A tyrosine on one of the target's helices lay at the center of this site, ringed by hydrophobic side chains of the starting design, a helical minibinder of 90 residues. The target was a DUF4157 domain-containing protein from the Parcubacteria group. Every structure and binding effect described here was predicted by computation, not measured.

Target sequence: MTGFILNTPYTLTGLIVGILSIPTSIGFRKKPYAIVMKIRSFWWAFGYMKNARAMTVGHVVLLSPKIEDRDLEHELVHVQQYERAPLIHPILYYVELMRKGYRNNKYEDEAYRIAGNIYKGK

Starting binder: QLRRFLRLYLILFRIFTRMFRRRVREEIERIEEVIEEGEDEEEIEEEIEEFELWLNAVMKRPAAFFVPVELIFRGYEILDEFRRRRRRRQ

Co-folded model of the target and the binder:
């Protein structure tokens, strides 16, 4: 609960991005608390994120039409990461991404290990 | 108290921006070298897909504010150019 409240700025950002992405459904879940939105596209990225499957911002999970099996479970791990390090997780993720790349990023490794979803580039 | 917070924020912003800009530039140079010097077409394709995953991860985070947008777009333009050339060969 406390982590959910502290992440409010990120969760509001996620809702705004999700609404801009033309949602087709909106749901809520527990364990972890998350707002799950099925969206049509990431058009606001000016065509650059065409192959992106899903996205997590705070407690909002955005699922594109290109999602693969168990991608939701993968994104829910990212929600738990926000809960474990409220407010600072995006910075921690960015530092890890810049130092280790995507494949060796410990936050992505955790999400793939727990969810078991498909990883491309192996 | 607000002034101290803003000053700390600006200092951290400069540190992270410099670090992230350098790292993004290095990654762009790496992928350009792979494209120019790579001999194994399958290996080049794998590196390109990993680079795309990396760029998408950069775009998906609220901290993207720390990365110069021009470098991110340069990365995506490299991907588009590579894939356009691949389609012409087929």
């Amino acid at each position: 609960m406390t982590g959910f409240i502290l992440n409010t700025p990120y969760t509001l950002t996620g809702l705004i991005v999700g609404i801009l992405s033309i949602p087709t459904s909106i749901g809520f879940r527990k364990k972890p608390y998350a707002i799950v939105m099925k969206i049509r596209s990431f058009w606001w990225a000016f065509g650059y994120m065409k192959n992106a499957r899903a996205m997590t911002v705070g407690h909002v999970v955005l699922l594109s039409p290109k999602i693969e099996d168990r991608d939701l479970e993968h994104e829910l791990v990212h929600v738990q990461q926000y809960e474990r390090a409220p407010l600072i997780h995006p910075i921690l993720y960015y530092v890890e991404l810049m130092r280790k790349g995507y494949r060796n990023n410990k936050y992505e490794d955790e999400a793939y290990r727990i969810a078991g979803n498909i990883y491309k580039g192996k | 108290q607000l002034r101290r917070f803003l000053r700390l924020y600006l200092i951290l912003f400069r540190i992270f921006t410099r670090m992230f800009r350098r790292r993004v530039r290095e990654e762009i140079e790496r992928i350009e070298e792979v494209i120019e010097e790579g001999e194994d077409e399958e290996e080049i394709e794998e590196e390109i897909e990993e680079f795309e995953l990396w760029l998408n991860a950069v775009m998906k985070r609220p901290a993207a504010f720390f990365v110069p947008v021009e470098l991110i777009f340069r990365g995506y333009e490299i991907l588009d150019e590579f894939r356009r050339r691949r389609r012409r060969r087929q």

That tyrosine, Y94, formed a hydrophobic face with the target's I91, L97 and M98. The binder's first helix leaned on this face, its second ran past the target's Y102 toward M49, and its fourth met the target's Y48. Each candidate was made from the incumbent, the best design at that point.

## Candidate 1: F20E and A57S

The binder's F20 lay against the target's Y94, V95 and M98, and its A57 against the target's Y93, L97 and Y102. With both made polar, computed binding went down, and no reliable pose emerged. Burying polar groups on this oily surface was probably costly.

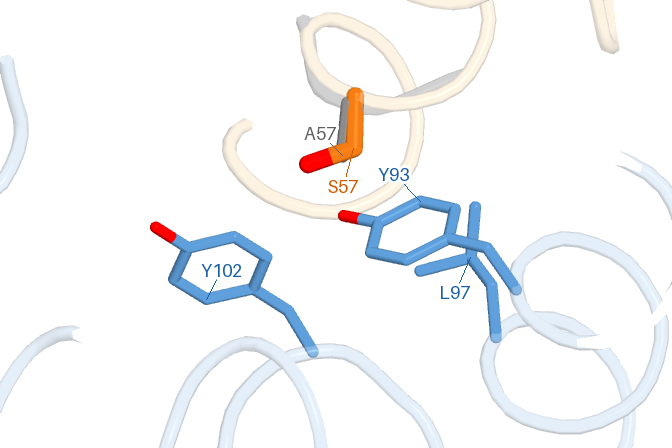
A57S is shown with the old side chain in gray, the new in orange, and target residues Y93, L97 and Y102 in blue. Throughout, dashed lines are the polar contacts of just the one model drawn; a bond that most other predictions lack is treated as absent in the text.

## Candidate 2: V58I and Y76F

V58I enlarged a residue touching the target's Y94, while Y76F removed a hydroxyl beside the target's Y48. Predicted binding was essentially unchanged, and the incumbent stayed. Both new side chains kept those partners, suggesting that the hydroxyl was dispensable.

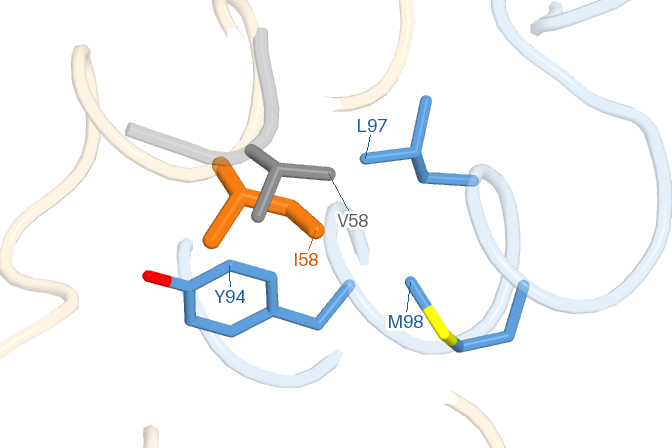
V58I is shown with target residues Y94, L97 and M98.

## Candidate 3: R61Y and Y76M

These edits replaced an arginine lying along the target's Y93 and Y94 and the ring next to the target's Y48. The candidate underperformed in silico. Its placement was too uncertain for contacts to explain why.

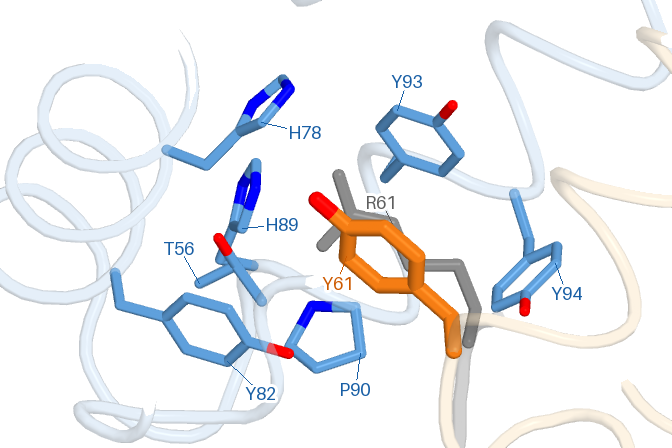
R61Y appears among target residues H78, H89, Y93 and Y94.

## Candidate 4: A57I and F66D

A57I added bulk against the target's Y93, L97 and Y102, and F66D put an acid where a ring had met the target's I91. The pair was predicted to weaken binding greatly. No dependable pose was found, though crowding and a poorly solvated charge were both plausible causes.

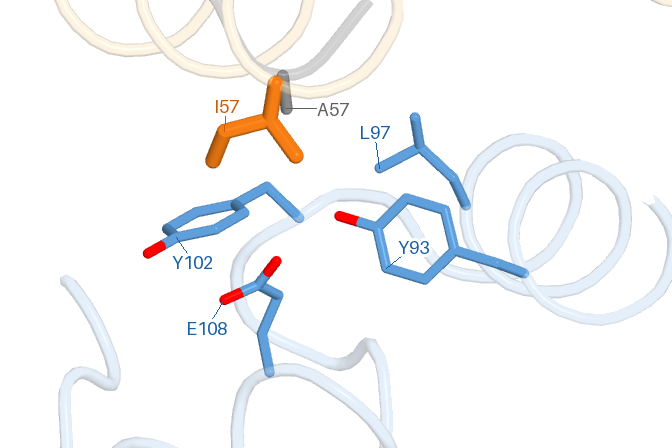
A57I is drawn beside target residues Y93, L97 and Y102.

## Candidate 5: F20M and A63V

The binder's F20 and A63 both touched the target's Y94, with F20 also reaching its V95 and M98. Computed binding held about level after these hydrophobic swaps, and neither was kept. Methionine still covered the target's Y94 and M98, and valine its Y94, so similar packing apparently sufficed.

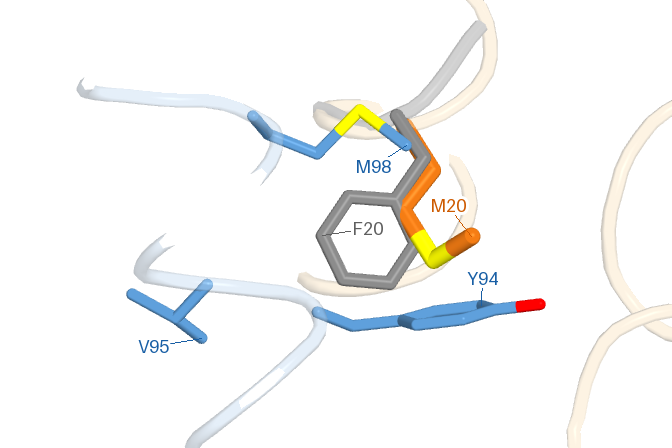
F20M is shown with target residues Y94, V95 and M98.

## Candidate 6: A57F and K60Y

Aromatic rings replaced the binder's A57, beside the target's L97, and its K60, which touched the target's M49 and M55 and hydrogen-bonded to the target backbone at A54. The modelled interface deteriorated, leaving no trustworthy pose. Excess bulk or loss of that bond may have been responsible.

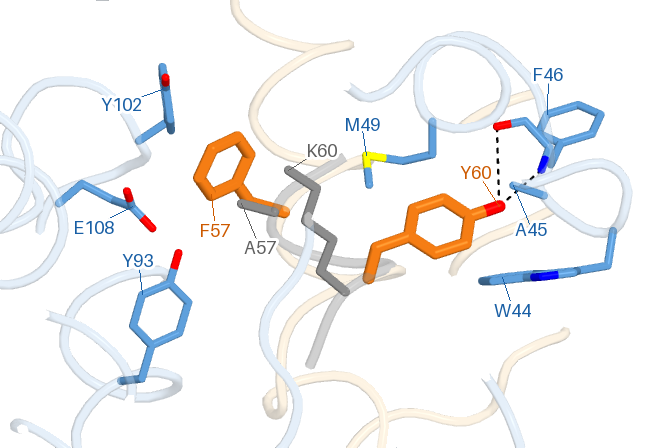
K60Y and A57F appear with target residues W44, M49, Y93 and Y102.

## Candidate 7: L53N and W54F

The binder's L53 rested on the target's Y102 and Y119. Its W54 spanned the target's L97, M98, G101 and Y102, hydrogen-bonding to the L97 backbone. With both replaced, the candidate outperformed the start in silico and became the incumbent.

Asparagine stayed against the target's Y102 and added a hydrogen bond to its Y119, while phenylalanine still covered its L97 and M98. An amide may have suited the tyrosine's polar tip, or the smaller ring may have seated more easily; the two effects were not separated.

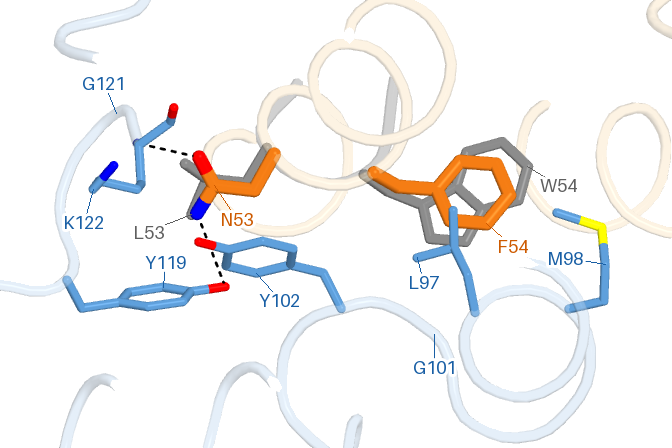
W54F and L53N are shown with target residues L97, M98, Y102 and Y119.

## Candidate 8: N56Q and K60M

The binder's N56 and K60 both contacted the target's M49, and the lysine also bonded to the target's A54 backbone. Editing them lowered computed binding. Glutamine moved to the target's A52, while methionine preserved the lysine's packing without its hydrogen bond, a likely part of the cost.

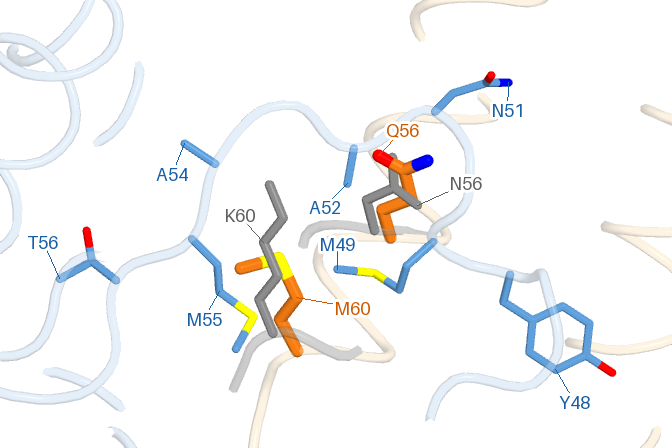
K60M and N56Q are drawn with target residues M49, A52, A54 and M55.

## Candidate 9: N53I and A57Y

N53I removed the amide bonded to the target's Y119, and A57Y enlarged the methyl group facing the target's Y93, L97 and Y102. This was expected to be a weaker binder. Isoleucine lost the bond, tyrosine extended to the target's E108 and Y119, and the binder shifted, perhaps to make room for the ring.

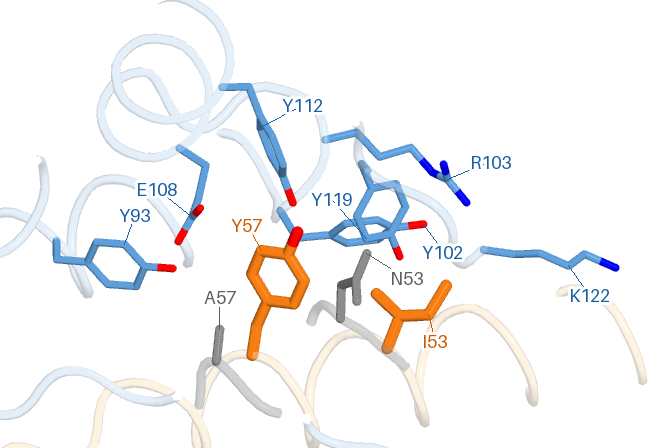
A57Y and N53I appear near target residues Y93, Y102, E108 and Y119.

## Candidate 10: M59D and A63S

Polar residues replaced the binder's M59, which lay on the target's M49, and its A63, which grazed the target's Y94. Computed binding fell sharply, and the binder could not be placed reliably. A carboxylate facing methionine was a plausible liability, although the serine could have contributed.

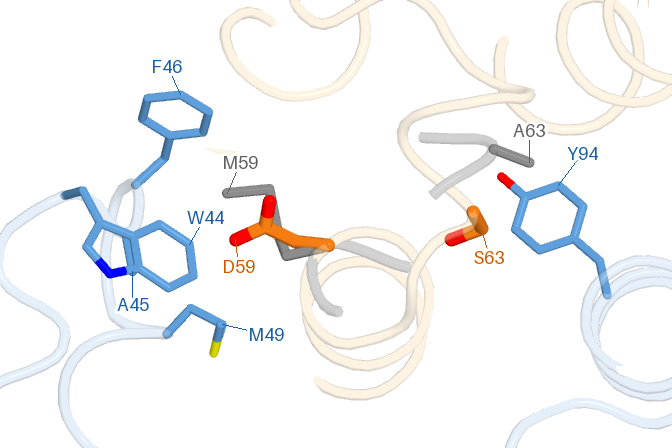
M59D and A63S are shown with target residues A45, M49 and Y94.

## Candidate 11: E50D and P62D

The binder's E50 hydrogen-bonded to the target's Y119 and its backbone at Y102 and R103, while the binder's P62 touched the target's Y10. With aspartate at both positions, the design underperformed in silico. The pose moved: D50 had no lasting partner, and D62 bonded to the target's Y82 beside its P90 and Y94. Trading a rigid proline for a charge may have driven the rearrangement.

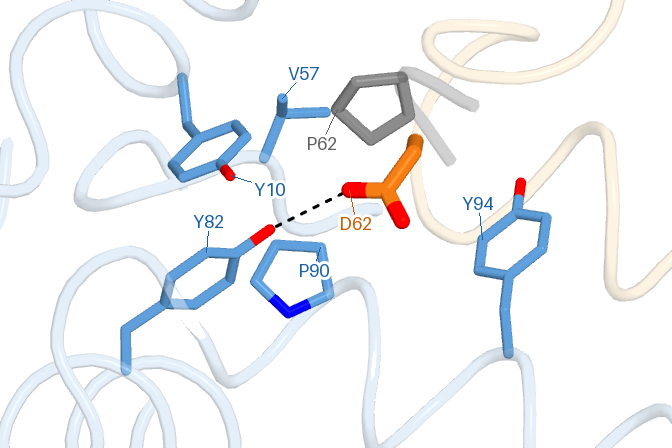
P62D is drawn among target residues Y10, Y82, P90 and Y94.

## Candidate 12: Y76M and E77M

Methionines replaced the binder's Y76, which covered the target's Y48 and M49, and its E77, which only brushed that Y48. The modelled interface worsened. M76 retained only the target's Y48 and M77 found no steady partner, hinting that a flat ring fitted this loop better than a flexible chain.

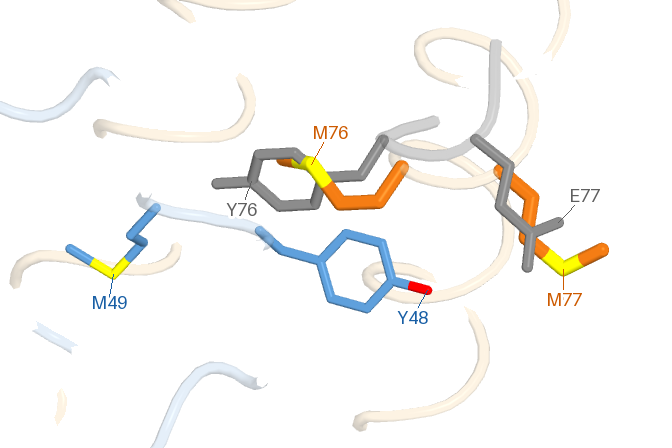
Y76M and E77M appear beside target residues Y48 and M49.

## Candidate 13: N56Y and Y76L

N56Y added a ring next to the target's M49, and Y76L removed the one against the target's Y48 and M49. Together they were predicted to weaken binding. The new tyrosine also reached the target's N51 and A52, but leucine kept only its Y48. Losing the aromatic at position 76 may again have mattered.

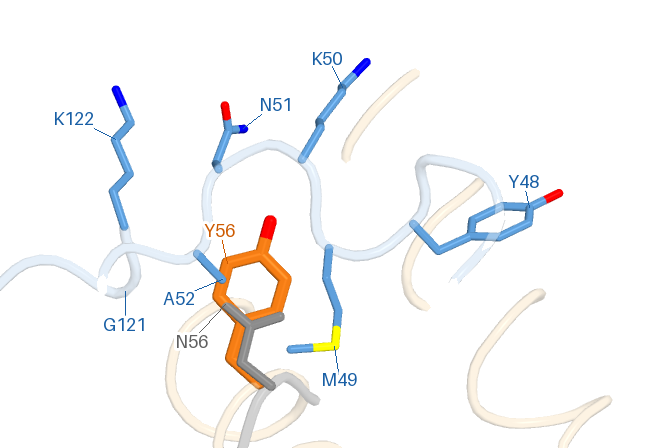
N56Y is shown with target residues M49, N51 and A52.

## Candidate 14: R23Q and M59A

These edits shortened the binder's R23, which hydrogen-bonded to the target's M98 backbone, and its M59, which met the target's M49. Computed binding declined. Both replacements still touched their partners, but the bond vanished and the pose changed, possibly because shorter side chains anchored it less well.

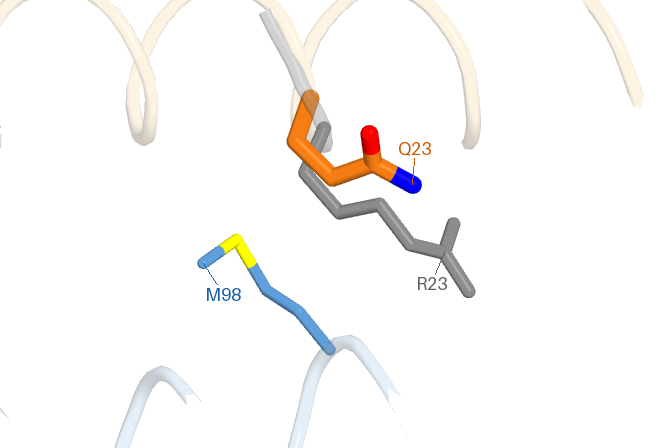
R23Q is shown by the target's M98, with the old binder laid onto the new pose.

## Candidate 15: E52Y and A57I

The binder's E52 hydrogen-bonded to the target's N51, and its A57 still nestled among the target's Y93, L97 and Y102. Enlarging both gave a design expected to bind more weakly. Tyrosine merely skimmed the target's Y48, isoleucine lost the target's Y93, and the displaced binder gave up E50's bonds to the target backbone. Crowding at position 57 was again a reasonable inference.

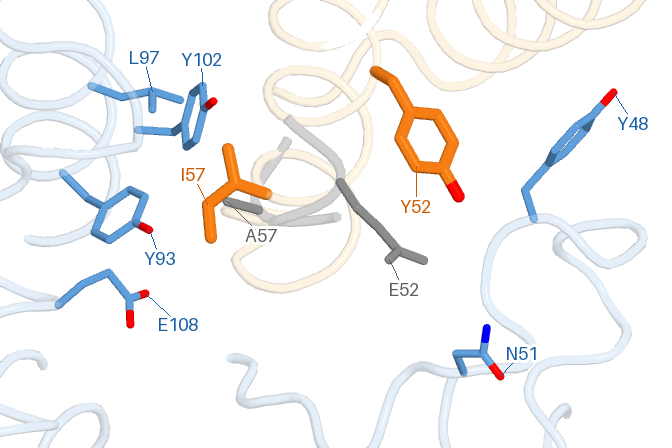
A57I and E52Y appear with target residues Y48, N51, Y93, L97 and Y102.

## Candidate 16: Q1G and E50D

Q1G altered a terminal residue with no stable target contact. E50D shortened the acid bonded to the target's Y119 and its backbone at Y102 and R103. Computed binding rose substantially, and this candidate became the incumbent.

D50 kept the bonds to the target's Y119 and R103 backbone and now lay against that arginine. The binder's F16 engaged the target's I91 and Y94, though R23 lost its bond to the target's M98. The shorter acid may have drawn the helix into a better seat. However, the same edit had lost alongside P62D, so any benefit depended on context, and a contribution from Q1G could not be excluded.

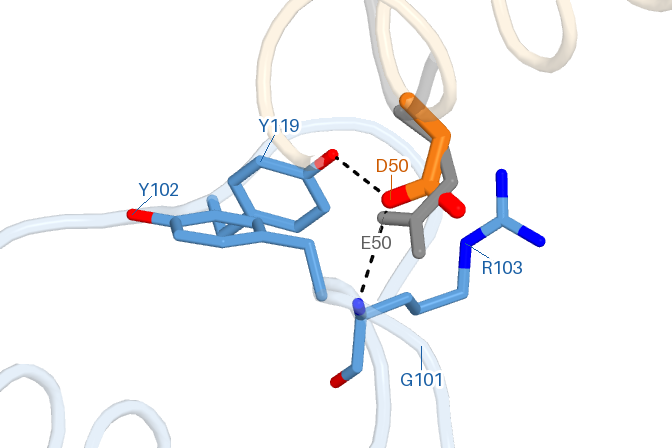
E50D is drawn with target residues Y102, R103 and Y119.

## Candidate 17: R61Y and E77I

In the new incumbent, R61 formed a salt bridge with the target's E108, hydrogen-bonded to its H78 and H89, and lay along its Y93. The binder's E77 bonded to the target's Y48. Replacing both made the modelled interface deteriorate severely. Tyrosine offered only packing against the target's P90 and Y93, and isoleucine made no lasting contact, so the missing polar bonds were the likely cause.

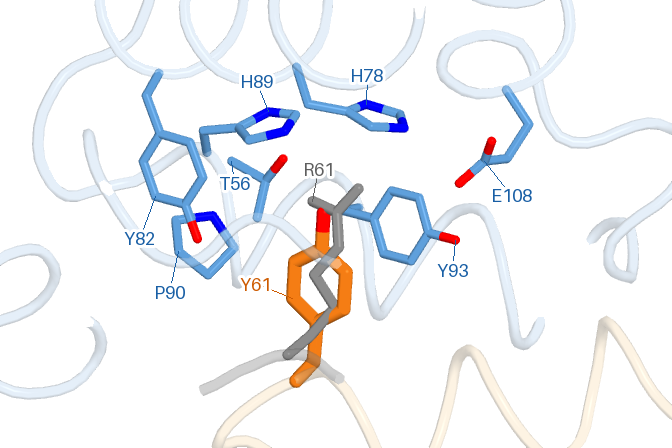
R61Y is shown among target residues H78, H89, P90, Y93 and E108.

## Candidate 18: R61E and V67R

R61E reversed the charge facing the target's E108, and V67R replaced a hydrophobic contact with the target's Y94. The candidate underperformed by a wide margin in silico. Glutamate lay against the target's P90, Y93 and Y94 without the former polar bonds, and R67 hardly reached that Y94. An acid was probably ill suited to a pocket that already held one.

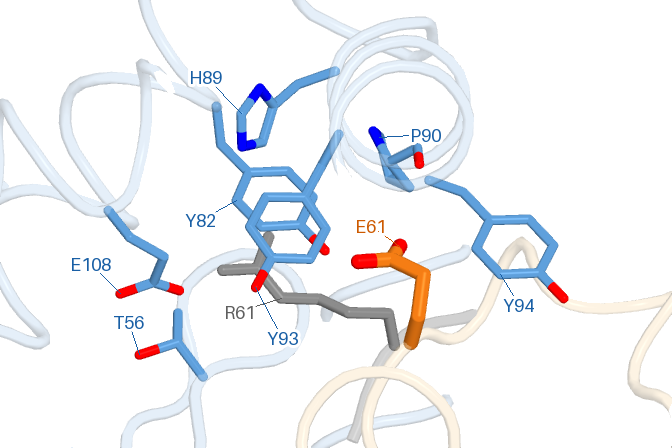
R61E appears with target residues P90, Y93, Y94 and E108.

## Candidate 19: N56V and R61F

Nonpolar residues replaced the binder's N56, which touched the target's M49 and bonded to its N51, and the binder's R61, held by the target's H78, H89 and E108. A much weaker binder was predicted. The pose shifted, with valine only grazing the target's Y48 and M49 and phenylalanine meeting its Y10. Hydrophobic contact apparently could not replace the polar network.

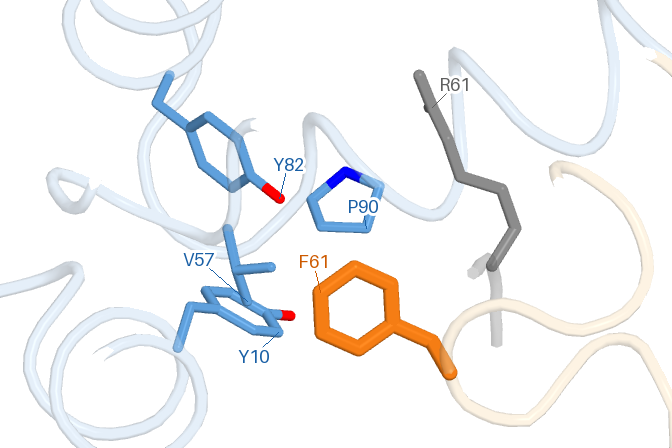
R61F is shown near target residues Y10, V57, Y82 and P90, with the old binder laid onto the new pose.

## What the predictions favored

Candidate 16 was the best design overall. It carried Q1G, E50D, L53N and W54F and was predicted to bind far better than the start.

Final binder: GLRRFLRLYLILFRIFTRMFRRRVREEIERIEEVIEEGEDEEEIEEEIEDFENFLNAVMKRPAAFFVPVELIFRGYEILDEFRRRRRRRQ

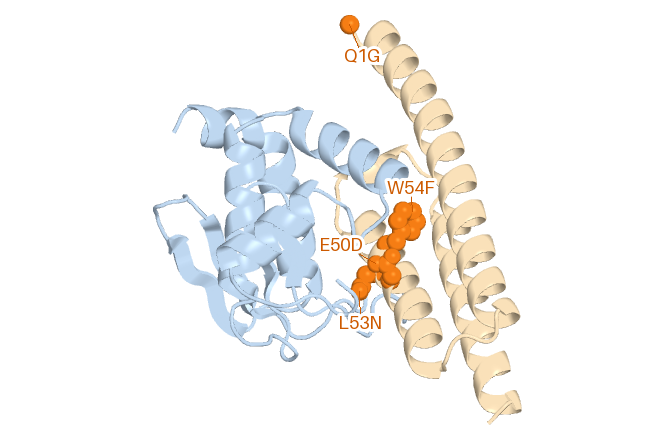
The final complex is shown with the target in pale blue, the binder in pale orange, and side chains that differ from the start as orange spheres.

Because edits always came in pairs, preferences at single positions remained inferences. The modelled interface rested on hydrophobic cover for the target's helical face from I91 to M98, supplied by the binder's F16, M19, F20, F54, A63 and V67. Conservative swaps at binder positions 20, 58 and 63 were tolerated in the starting design, whereas candidates with a new charge at 20, 59, 62, 66 or 67 all fared worse.

Around that core, the predictions favored well-placed polar groups: aspartate at binder position 50 and asparagine at 53 for the target's R103 backbone and Y119, lysine at 60 for the target's A54 backbone, and arginine at 61 for the target's H78, H89 and E108. Against the target's Y48 and M49, they favored methionine at binder position 59 and an aromatic ring at 76. The most consistent warnings were against removing that ring, replacing the binder's R61, or putting anything larger than alanine at position 57.